Engineer: The target is a bacterial toxin, or possibly one domain of it: MHEWDYAFDPNKNAWLIRERGVSFEQIIALIEDGYLIQVLEHHDRKRYPNQLLYEVDVNGYVYVVPVVRVDQTLFLKTIYPSRKATRNRMKGRTS
The starting nanobody, numbered sequentially like the target, is: DVQLVESGGGLVQPGGSLRLSCAASGRTFRIYVMGWFRQAPGKEREFVVAIQRDGNTYDAVSLEGRFTISRDNAKNTVYLQINSLRPEDTAVYYCASSRVSLGNTPYLDFLYDYWGQGTLVTVSS

The predicted pose of the binder on its target:
């Protein structure tokens, strides 16, 4: 088991709670409970060479969490739902 | 809760070939990715090759296709075929596994949850 420290912007967290009904604390708990399902490189490697996209199962729907690693700390940048990632997970579950 | 055991290392001549094995045991249903890394004395650990449950494989471009991974699901074992061995391939080779799909990130060693103890490959100079 990896021991990660997690960090995030408290102002962004408050916005996410208000506008999207999700929190970084919720995401962290899900990651630690085994609901991280995939890790991808950021699609814009030139602009964001150090960002990874964590895909997390949130009550059956997949959310994408951009993450930057610095030593043993994972900085969570934001949380957004993904229709594409949700469809892809559903395909894998039925095959 | 997953154990990985590498085998097949040893002393080989330049230009030769070697096959390494990595046998997984324990809660093997938790394995999505199996990868190989290596570490030469005094150097940082580097990615060699990986295979995911869906069959996709990923290899380090710098190794020029001399390293091939294959899998035997019935035995929970992956193999590393090393061809055209060179003195710079001398290293301890580690097998590692991840619980999650790594997509195009299997080269990042910190994403792997379980590691073997390693097997030494020595290529004579």
């Amino acid at each position: 088991m990896h021991e990660w420290d997690y960090a995030f912007d408290p102002n962004k967290n408050a916005w996410l709670i208000r506008e999207r009904g999700v929190s970084f604390e919720q995401i962290i708990a899900l990651i630690e409970d085994g609901y991280l399902i995939q890790v991808l490189e950021h699609h814009d490697r030139k602009r964001y060479p150090n960002q990874l996209l964590y895909e997390v199962d949130v009550n059956g729907y997949v959310y994408v969490v951009p993450v930057v690693r610095v030593d043993q700390t994972l900085f969570l940048k934001t949380i957004y739902p993904s229709r594409k990632a949700t469809r892809n997970r559903m395909k894998g579950r039925t095959s | 809760d997953v154990q990985l055991v590498e085998s097949g290392g040893g002393l080989v001549q330049p230009g030769g070939s070697l096959r390494l094995s990595c046998a997984a045991s324990g809660r093997t249903f938790r394995i999505y990715v199996m990868g190989w890394f290596r570490q030469a004395p005094g150097k940082e650990r580097e990615f060699v090759v990986a295979i995911q449950r869906d069959g996709n494989t990923y290899d380090a471009v710098s190794l020029e296709g001399r390293f091939t991974i294959s899998r035997d699901n019935a035995k929970n074992t992956v193999y590393l075929q090393i061809n055209s061995l060179r003195p710079e391939d001398t290293a301890v080779y580690y097998c590692a596994s991840s619980r999650v799909s790594l997509g195009n990130t299997p080269y990042l060693d910190f994403l792997y949850d379980y590691w073997g103890q390693g097997t030494l490959v020595t290529v004579s100079s």

Analyst: All structures and binding outcomes here are computed predictions, not laboratory measurements.

Engineer: How would asparagine in place of Gly103 and lysine in place of Tyr112, both in the binder's CDR3, change the interaction?

Analyst: They are predicted to weaken it greatly, leaving no reliable pose. Gly103 only grazes the target's strand at Gln38, Val39 and Leu40, while Tyr112's backbone hydrogen-bonds to the target's His2. Either substitution could be responsible. The starting design remains the running best.

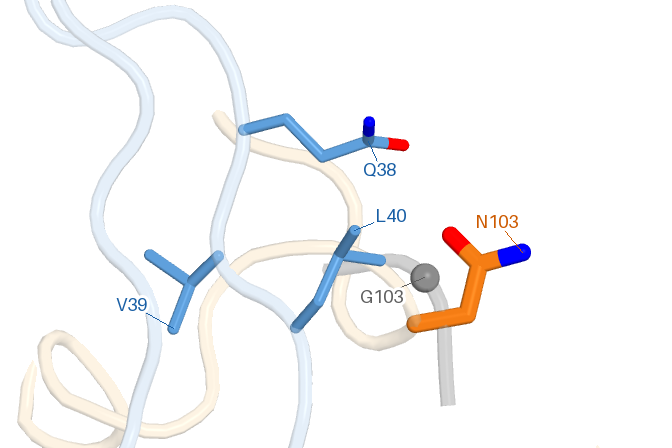
Asparagine in place of Gly103, overlaid on the earlier pose near Gln38, Val39 and Leu40, with the old side chain gray, the new one orange and target residues blue. In every panel, a dashed line is a polar contact in that particular model; the text follows the consensus of the predictions, so the two can differ.

Engineer: Is the interaction likely to be reinforced by tyrosine in place of Asn104 and aspartate in place of Phe110?

Analyst: No, it is likely to be severely undermined, and the model cannot place the binder with confidence. Asn104 hydrogen-bonds to both the backbone and side chain of the target's Glu41. Phe110 rests against the target's Trp4, Leu52 and Arg69, a largely hydrophobic patch that probably suits a small, charged aspartate poorly.

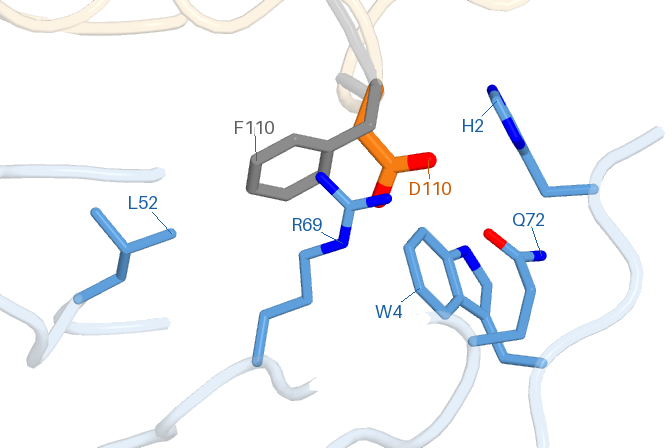
Aspartate in place of Phe110, overlaid on the earlier pose near Trp4, Leu52 and Arg69.

Engineer: Do threonine in place of Ser101 and isoleucine in place of Leu102 weaken the interaction?

Analyst: Yes, sharply, in the prediction, and no dependable complex emerges. Ser101 makes backbone-to-backbone hydrogen bonds with the target's Ile37 and Val39 and also bonds to Gln38, while Leu102 brushes Val39. Both replacements branch right beside the backbone, which might disturb this close pairing.

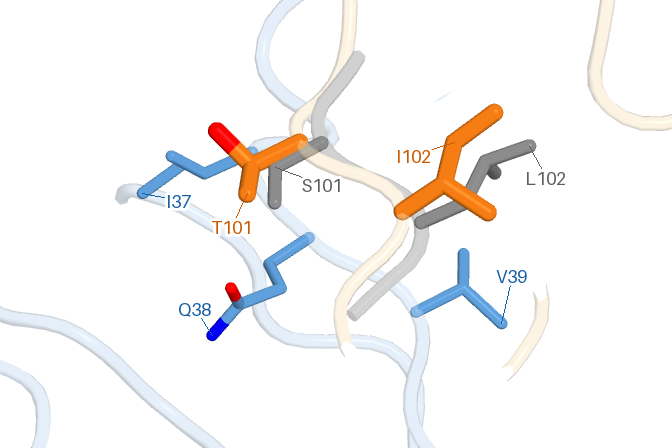
Threonine in place of Ser101 and isoleucine in place of Leu102, near Ile37, Gln38 and Val39.

Engineer: Which way do lysine in place of Asn56 and leucine in place of Val100 shift affinity?

Analyst: Predicted affinity drops steeply, and the binding pose becomes uncertain. Asn56, in CDR2, has no lasting target contact. Val100 leans on the target's loop residue Leu36. Leucine keeps that hydrophobic character, so the contacts offer no clear explanation.

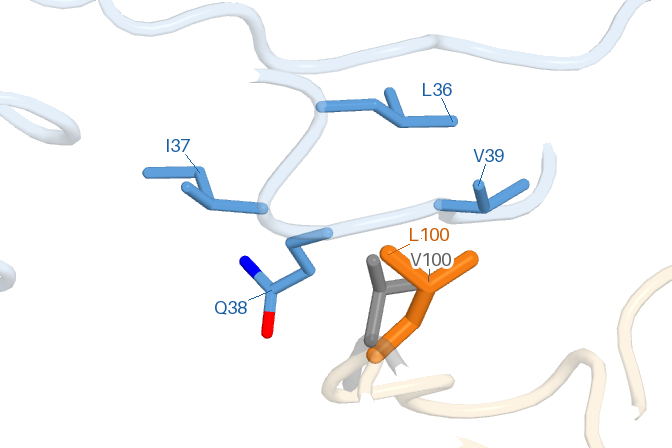
Leucine in place of Val100, near Leu36, Ile37 and Gln38.

Engineer: What happens to complex formation with serine in place of Phe29 and glutamate in place of Leu111?

Analyst: It is predicted to be strongly disfavored, with no trustworthy pose. Phe29, in CDR1, makes no steady contact, but Leu111 lies against the target's Val39. Burying a charge against valine would be costly, though losing Phe29 could also unsettle the nanobody itself.

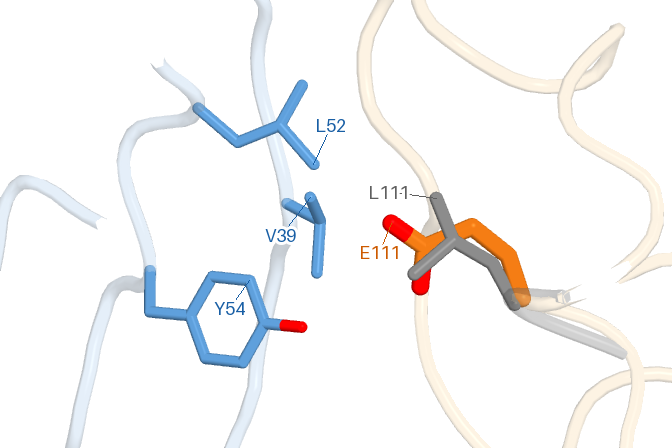
Glutamate in place of Leu111, overlaid on the earlier pose near Val39, Leu52 and Tyr54.

Engineer: Do valine in place of Ser101 and proline in place of Asn104 make this a weaker binder?

Analyst: Yes, a much weaker one is expected, and the model settles on no pose. Valine lacks serine's hydroxyl and again branches beside the paired backbone. Proline constrains the loop and lacks the side-chain amide that suits the target's Glu41. Either could be harmful.

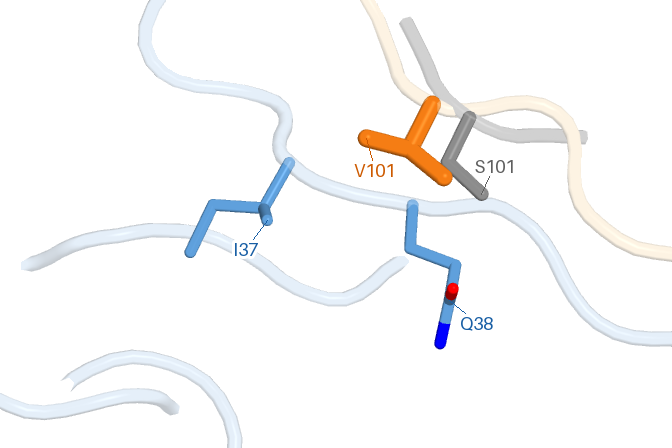
Valine in place of Ser101, near Ile37 and Gln38.

Engineer: How would lysine in place of Arg99 and proline in place of Thr105 change the interaction?

Analyst: They would likely weaken it drastically, leaving the binder's placement unresolved. Arg99 hardly reaches the target's Gly34. Thr105, however, hydrogen-bonds to the backbone of the target's Val39 and nestles against Val39, Leu40 and Glu41. Proline cannot donate a hydrogen bond, making it the likelier cause.

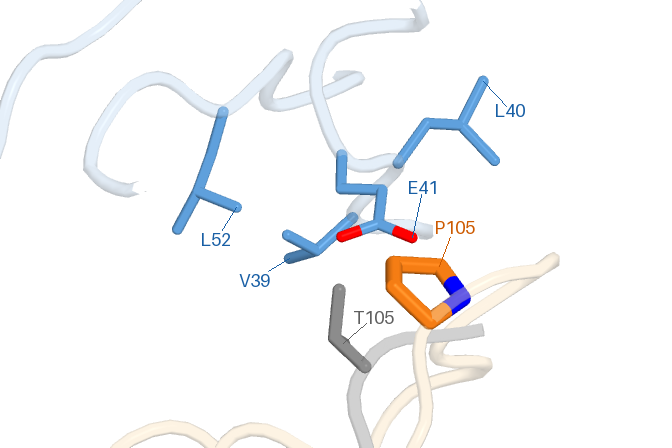
Proline in place of Thr105, near Val39, Leu40 and Glu41.

Engineer: Is the interaction likely to be reinforced by glutamine in place of Ser101 and tryptophan in place of Phe110?

Analyst: Yes, likely reinforced by a large margin. Gln101 preserves the backbone pairing with the target's Ile37 and Val39 and the hydrogen bond to Gln38. Trp110 gives up a backbone bond to the target's His2, but keeps Trp4, Leu52 and Arg69 and reaches Leu74 too. The binder's Val100 also gains contact with Gln38. The larger ring plausibly covers the hydrophobic patch better, though the credit can't be divided. Both substitutions enter the running best.

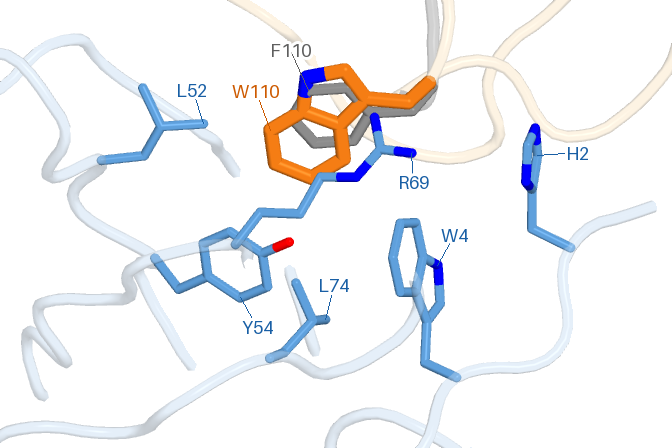
Tryptophan in place of Phe110, near Trp4, Leu52, Arg69 and Leu74.

Engineer: Do glutamate in place of Tyr58 and glycine in place of Asn104 weaken the interaction?

Analyst: Yes, the model predicts a weaker interaction. CDR2 position 58 has no steady contact either way. Gly104 loses asparagine's hydrogen bonds to the target's Glu41, and the binder's Tyr107 and Val100 stop pressing against Glu41 and Gln38, respectively. New backbone bonds from Gly103 to the target's Val39 and Glu41 apparently don't compensate.

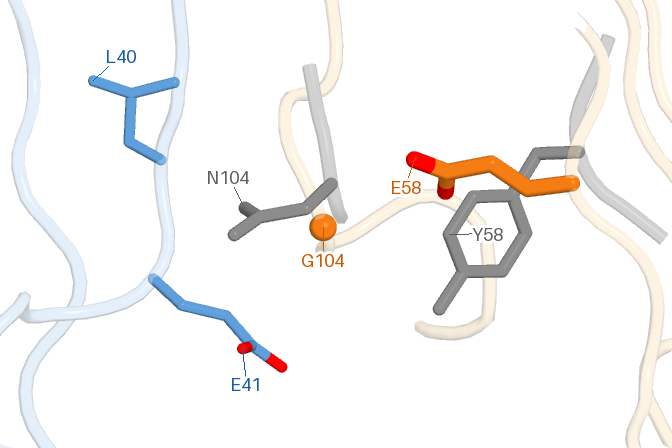
Glycine in place of Asn104 and glutamate in place of Tyr58, with the target's Leu40 and Glu41.

Engineer: Which way do isoleucine in place of Tyr32 and threonine in place of Gly103 shift affinity?

Analyst: Upward; affinity likely rises. Thr103 hydrogen-bonds to the target's Gln38, which glycine only skimmed. Meanwhile, the binder's Asn104 loses its bond to the Glu41 side chain, and Val100 loses a contact with the target's Ile37. The new hydrogen bond may explain the gain, but Ile32 in CDR1 could help indirectly despite having no steady contact. Both join the running best.

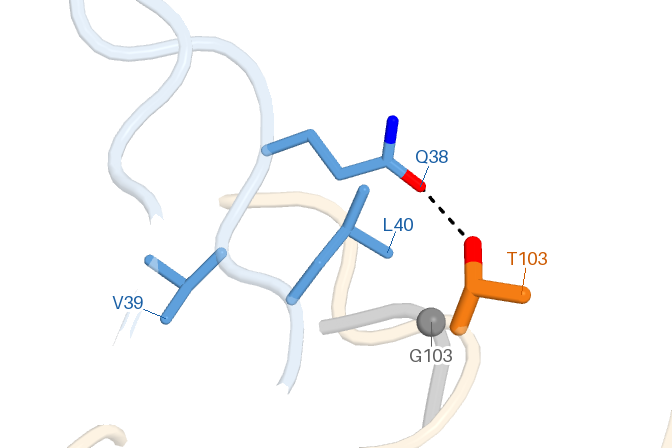
Threonine in place of Gly103, near Gln38, Val39 and Leu40.

Engineer: What happens to complex formation with arginine in place of the binder's Gln52 and glycine in place of Asn104?

Analyst: It is predicted to be disfavored. CDR2 position 52 stays out of steady contact. Glycine gives up Asn104's contact with the target's Leu40 and its bond to the Glu41 backbone, although Thr103 picks up Leu40 and a backbone bond to Val39. Glycine here has now fared worse with two different partners, suggesting the asparagine matters.

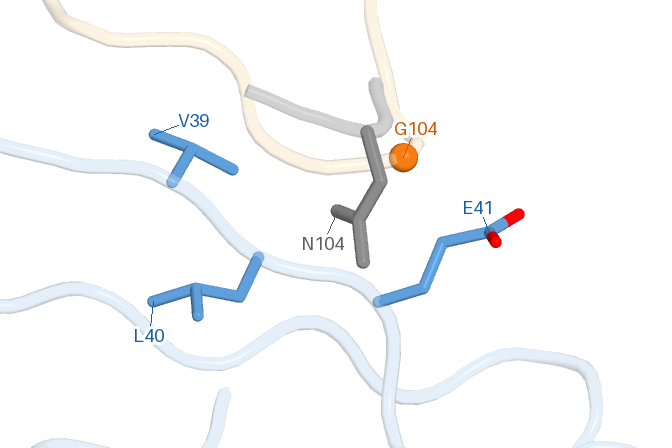
Glycine in place of Asn104, near Val39, Leu40 and Glu41.

Engineer: Does arginine in place of Gln52, this time with valine in place of Thr105, make a weaker binder?

Analyst: Yes, weaker by prediction. Valine has threonine's shape without its hydroxyl. It still touches the target's Val39 and Glu41 but loses Leu40 and the hydrogen bond to the Val39 backbone, and the binder's Tyr107 sits less snugly against Glu41. Thr103 again gains contacts with Val39 and Leu40. The hydroxyl probably matters, though Arg52 may contribute to both of these setbacks.

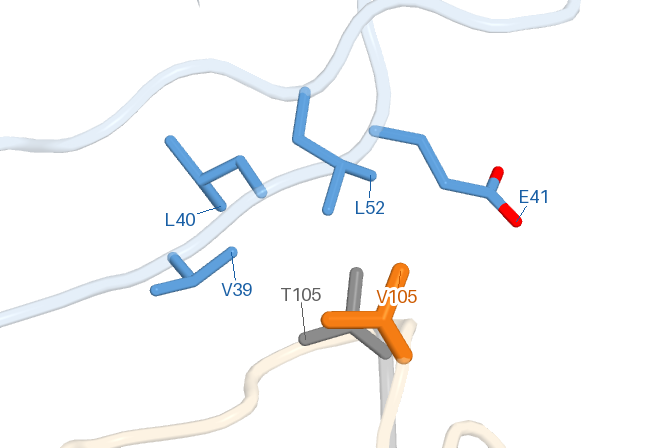
Valine in place of Thr105, near Val39, Leu40 and Glu41.

Engineer: How would methionine in place of Gln101 and isoleucine in place of Trp110 change the interaction?

Analyst: They are expected to weaken it greatly, with no convincing pose remaining. Methionine lacks glutamine's amide for bonding to the target's Gln38. Isoleucine is hydrophobic, but probably too small to span the target's His2, Trp4, Leu52, Arg69 and Leu74, all of which Trp110 touches in the running best.

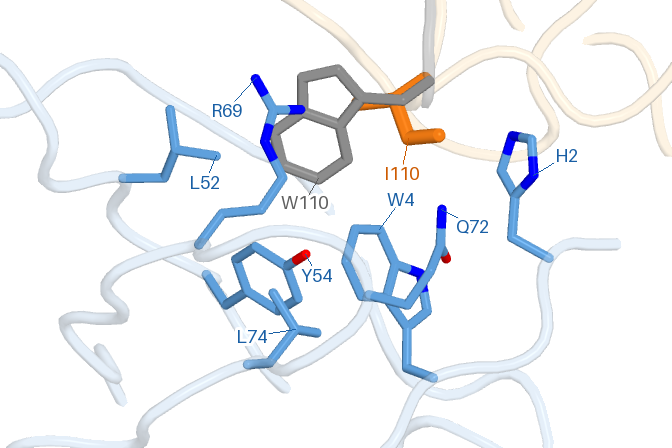
Isoleucine in place of Trp110, near His2, Trp4, Leu52, Arg69 and Leu74.

Engineer: Is the interaction likely to be reinforced by alanine in place of Thr105 and phenylalanine in place of Leu111?

Analyst: No, it is likely to be badly undermined, and the modelled docking is unreliable. Both original residues contact the target's Val39. Alanine removes the hydroxyl and some bulk from one, while phenylalanine puts a rigid ring at the other, where it may not fit.

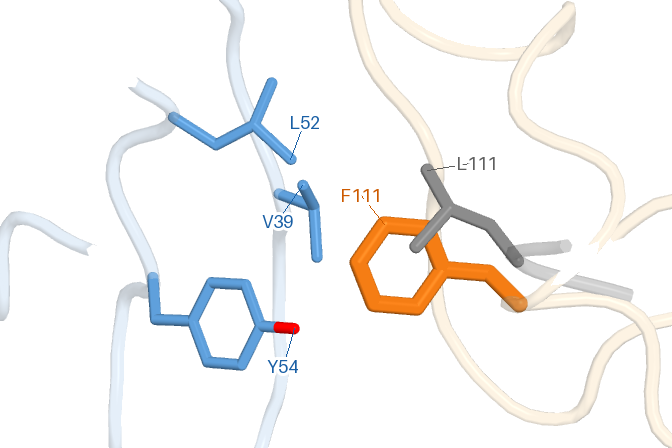
Phenylalanine in place of Leu111, near Val39, Leu52 and Tyr54.

Engineer: Do serine in place of Thr105 and glycine in place of Leu111 weaken the interaction?

Analyst: Yes, a large loss is predicted, without a well-defined complex. Serine keeps a hydroxyl but drops threonine's methyl group, and glycine removes leucine's side chain entirely. Together they probably strip too much hydrophobic cover from the target's Val39.

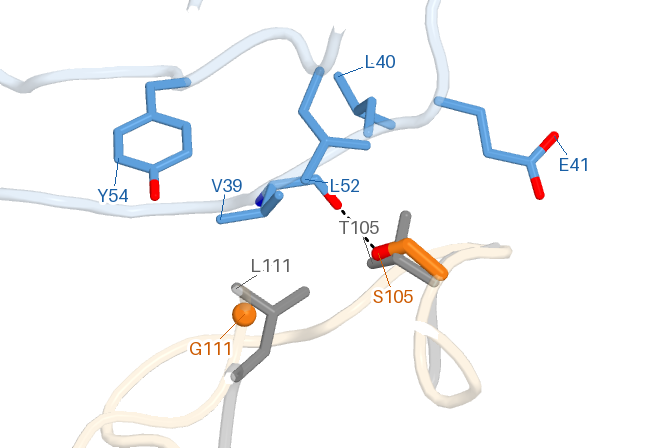
Serine in place of Thr105 and glycine in place of Leu111, near Val39, Leu40 and Glu41.

Engineer: Which way do histidine in place of Leu102 and tyrosine in place of Trp110 shift affinity?

Analyst: Far downward in the model, which finds no credible pose. Leu102 now rests on the target's Val39, where histidine would be a more polar neighbor. Tyrosine has a smaller ring than tryptophan and brings a hydroxyl to the patch around the target's Leu52 and Leu74. Since phenylalanine supported a pose there, ring size alone is an unlikely explanation.

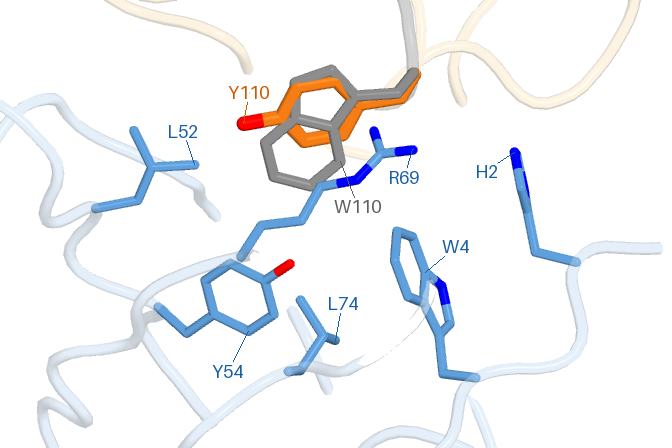
Tyrosine in place of Trp110, near Trp4, Leu52, Arg69 and Leu74.

Engineer: What happens to complex formation with tyrosine in place of Asn104 and proline in place of Leu111?

Analyst: It is predicted to be heavily disfavored, and the binder's position is left in doubt. Tyrosine may be too bulky for asparagine's spot against the target's Leu40 and Glu41. Proline could both bend CDR3 and forfeit leucine's contact with the target's Val39.

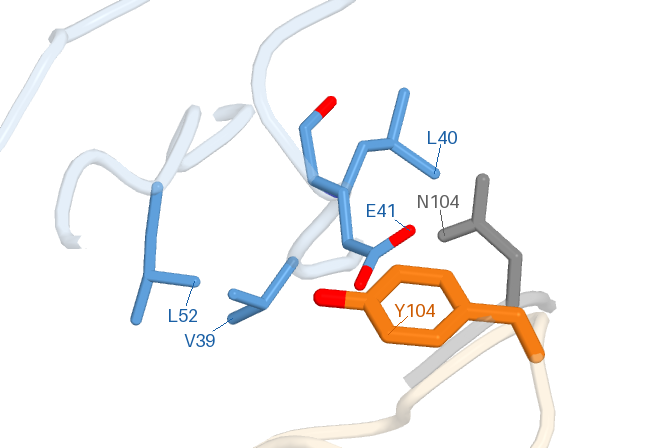
Tyrosine in place of Asn104, near Val39, Leu40 and Glu41.

Engineer: Do serine in place of Asn104 and phenylalanine in place of Leu111 make this a weaker binder?

Analyst: Yes, far weaker in the prediction, again without a firm pose. Serine offers less surface to the target's Leu40 and Glu41. Phenylalanine at 111 has now appeared in two such variants, consistent with a poor fit beside the target's Val39, though neither tests it alone.

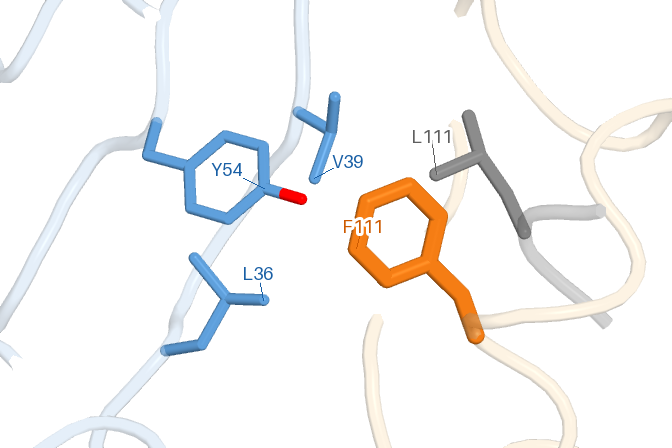
Phenylalanine in place of Leu111, near Leu36, Val39 and Tyr54.

Engineer: How would serine in place of Asn104, together with isoleucine in place of Leu111, change the interaction?

Analyst: They are predicted to weaken it greatly, although a pose survives. Ser104 still hydrogen-bonds to the target's Glu41 backbone but no longer fits closely against Leu40 and Glu41. Ile111 keeps the Val39 contact. Only position 111 differs from the previous step, so isoleucine appears to preserve the pose better than phenylalanine. The shortfall against the running best could come from either substitution.

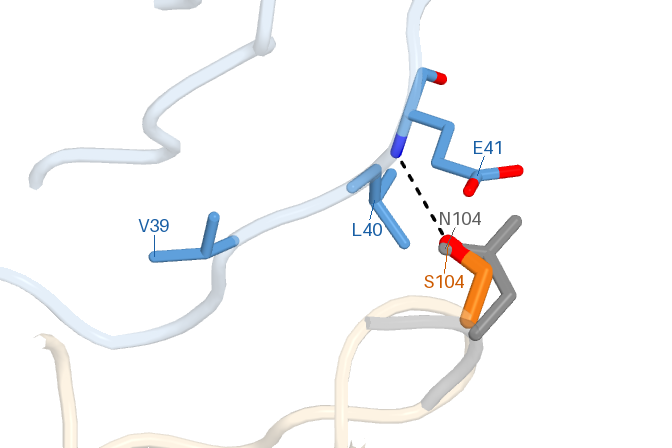
Serine in place of Asn104, near Val39, Leu40 and Glu41.

Engineer: Which design comes out best overall?

Analyst: The one carrying Ile32, Gln101, Thr103 and Trp110. It is predicted to bind far better than the start, through a confidently modelled interface.
Its sequence is: DVQLVESGGGLVQPGGSLRLSCAASGRTFRIIVMGWFRQAPGKEREFVVAIQRDGNTYDAVSLEGRFTISRDNAKNTVYLQINSLRPEDTAVYYCASSRVQLTNTPYLDWLYDYWGQGTLVTVSS

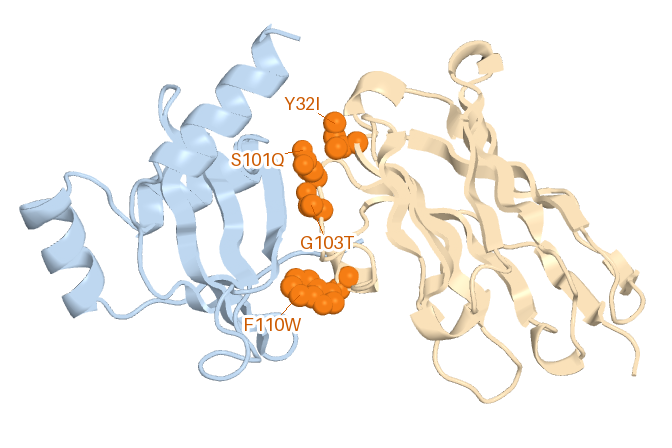
The whole final complex, with the target pale blue, the binder pale orange and side chains that differ from the start shown as orange spheres.

Engineer: What does this target want from a binder?

Analyst: The predictions favor a CDR3 that follows the target's strand from Ile37 to Glu41 and covers the neighboring hydrophobic patch. Along the strand, they favor polar residues that also fit closely. The binder's Gln101 pairs its backbone with Ile37 and Val39, and both it and Thr103 bond to Gln38. Asn104 and Thr105 bond to the backbones of Glu41 and Val39, respectively, and Tyr107 bonds to Glu41.

The hydrophobic contacts favor a broad aromatic ring at binder position 110, with tryptophan spanning the target's Trp4, Leu52, Arg69 and Leu74. Aliphatic side chains surround it and the strand: Val100 on the target's Leu36, Leu102 and Leu111 on Val39, and Leu108 on Leu52.

The predictions argue against proline at 104, 105 or 111, charge at 110 or 111, and threonine or valine at 101. They also discourage shrinking Asn104 or Trp110, removing Thr105's hydroxyl, and reshaping Leu111. Every step changes two residues, so these preferences for single positions remain inferences.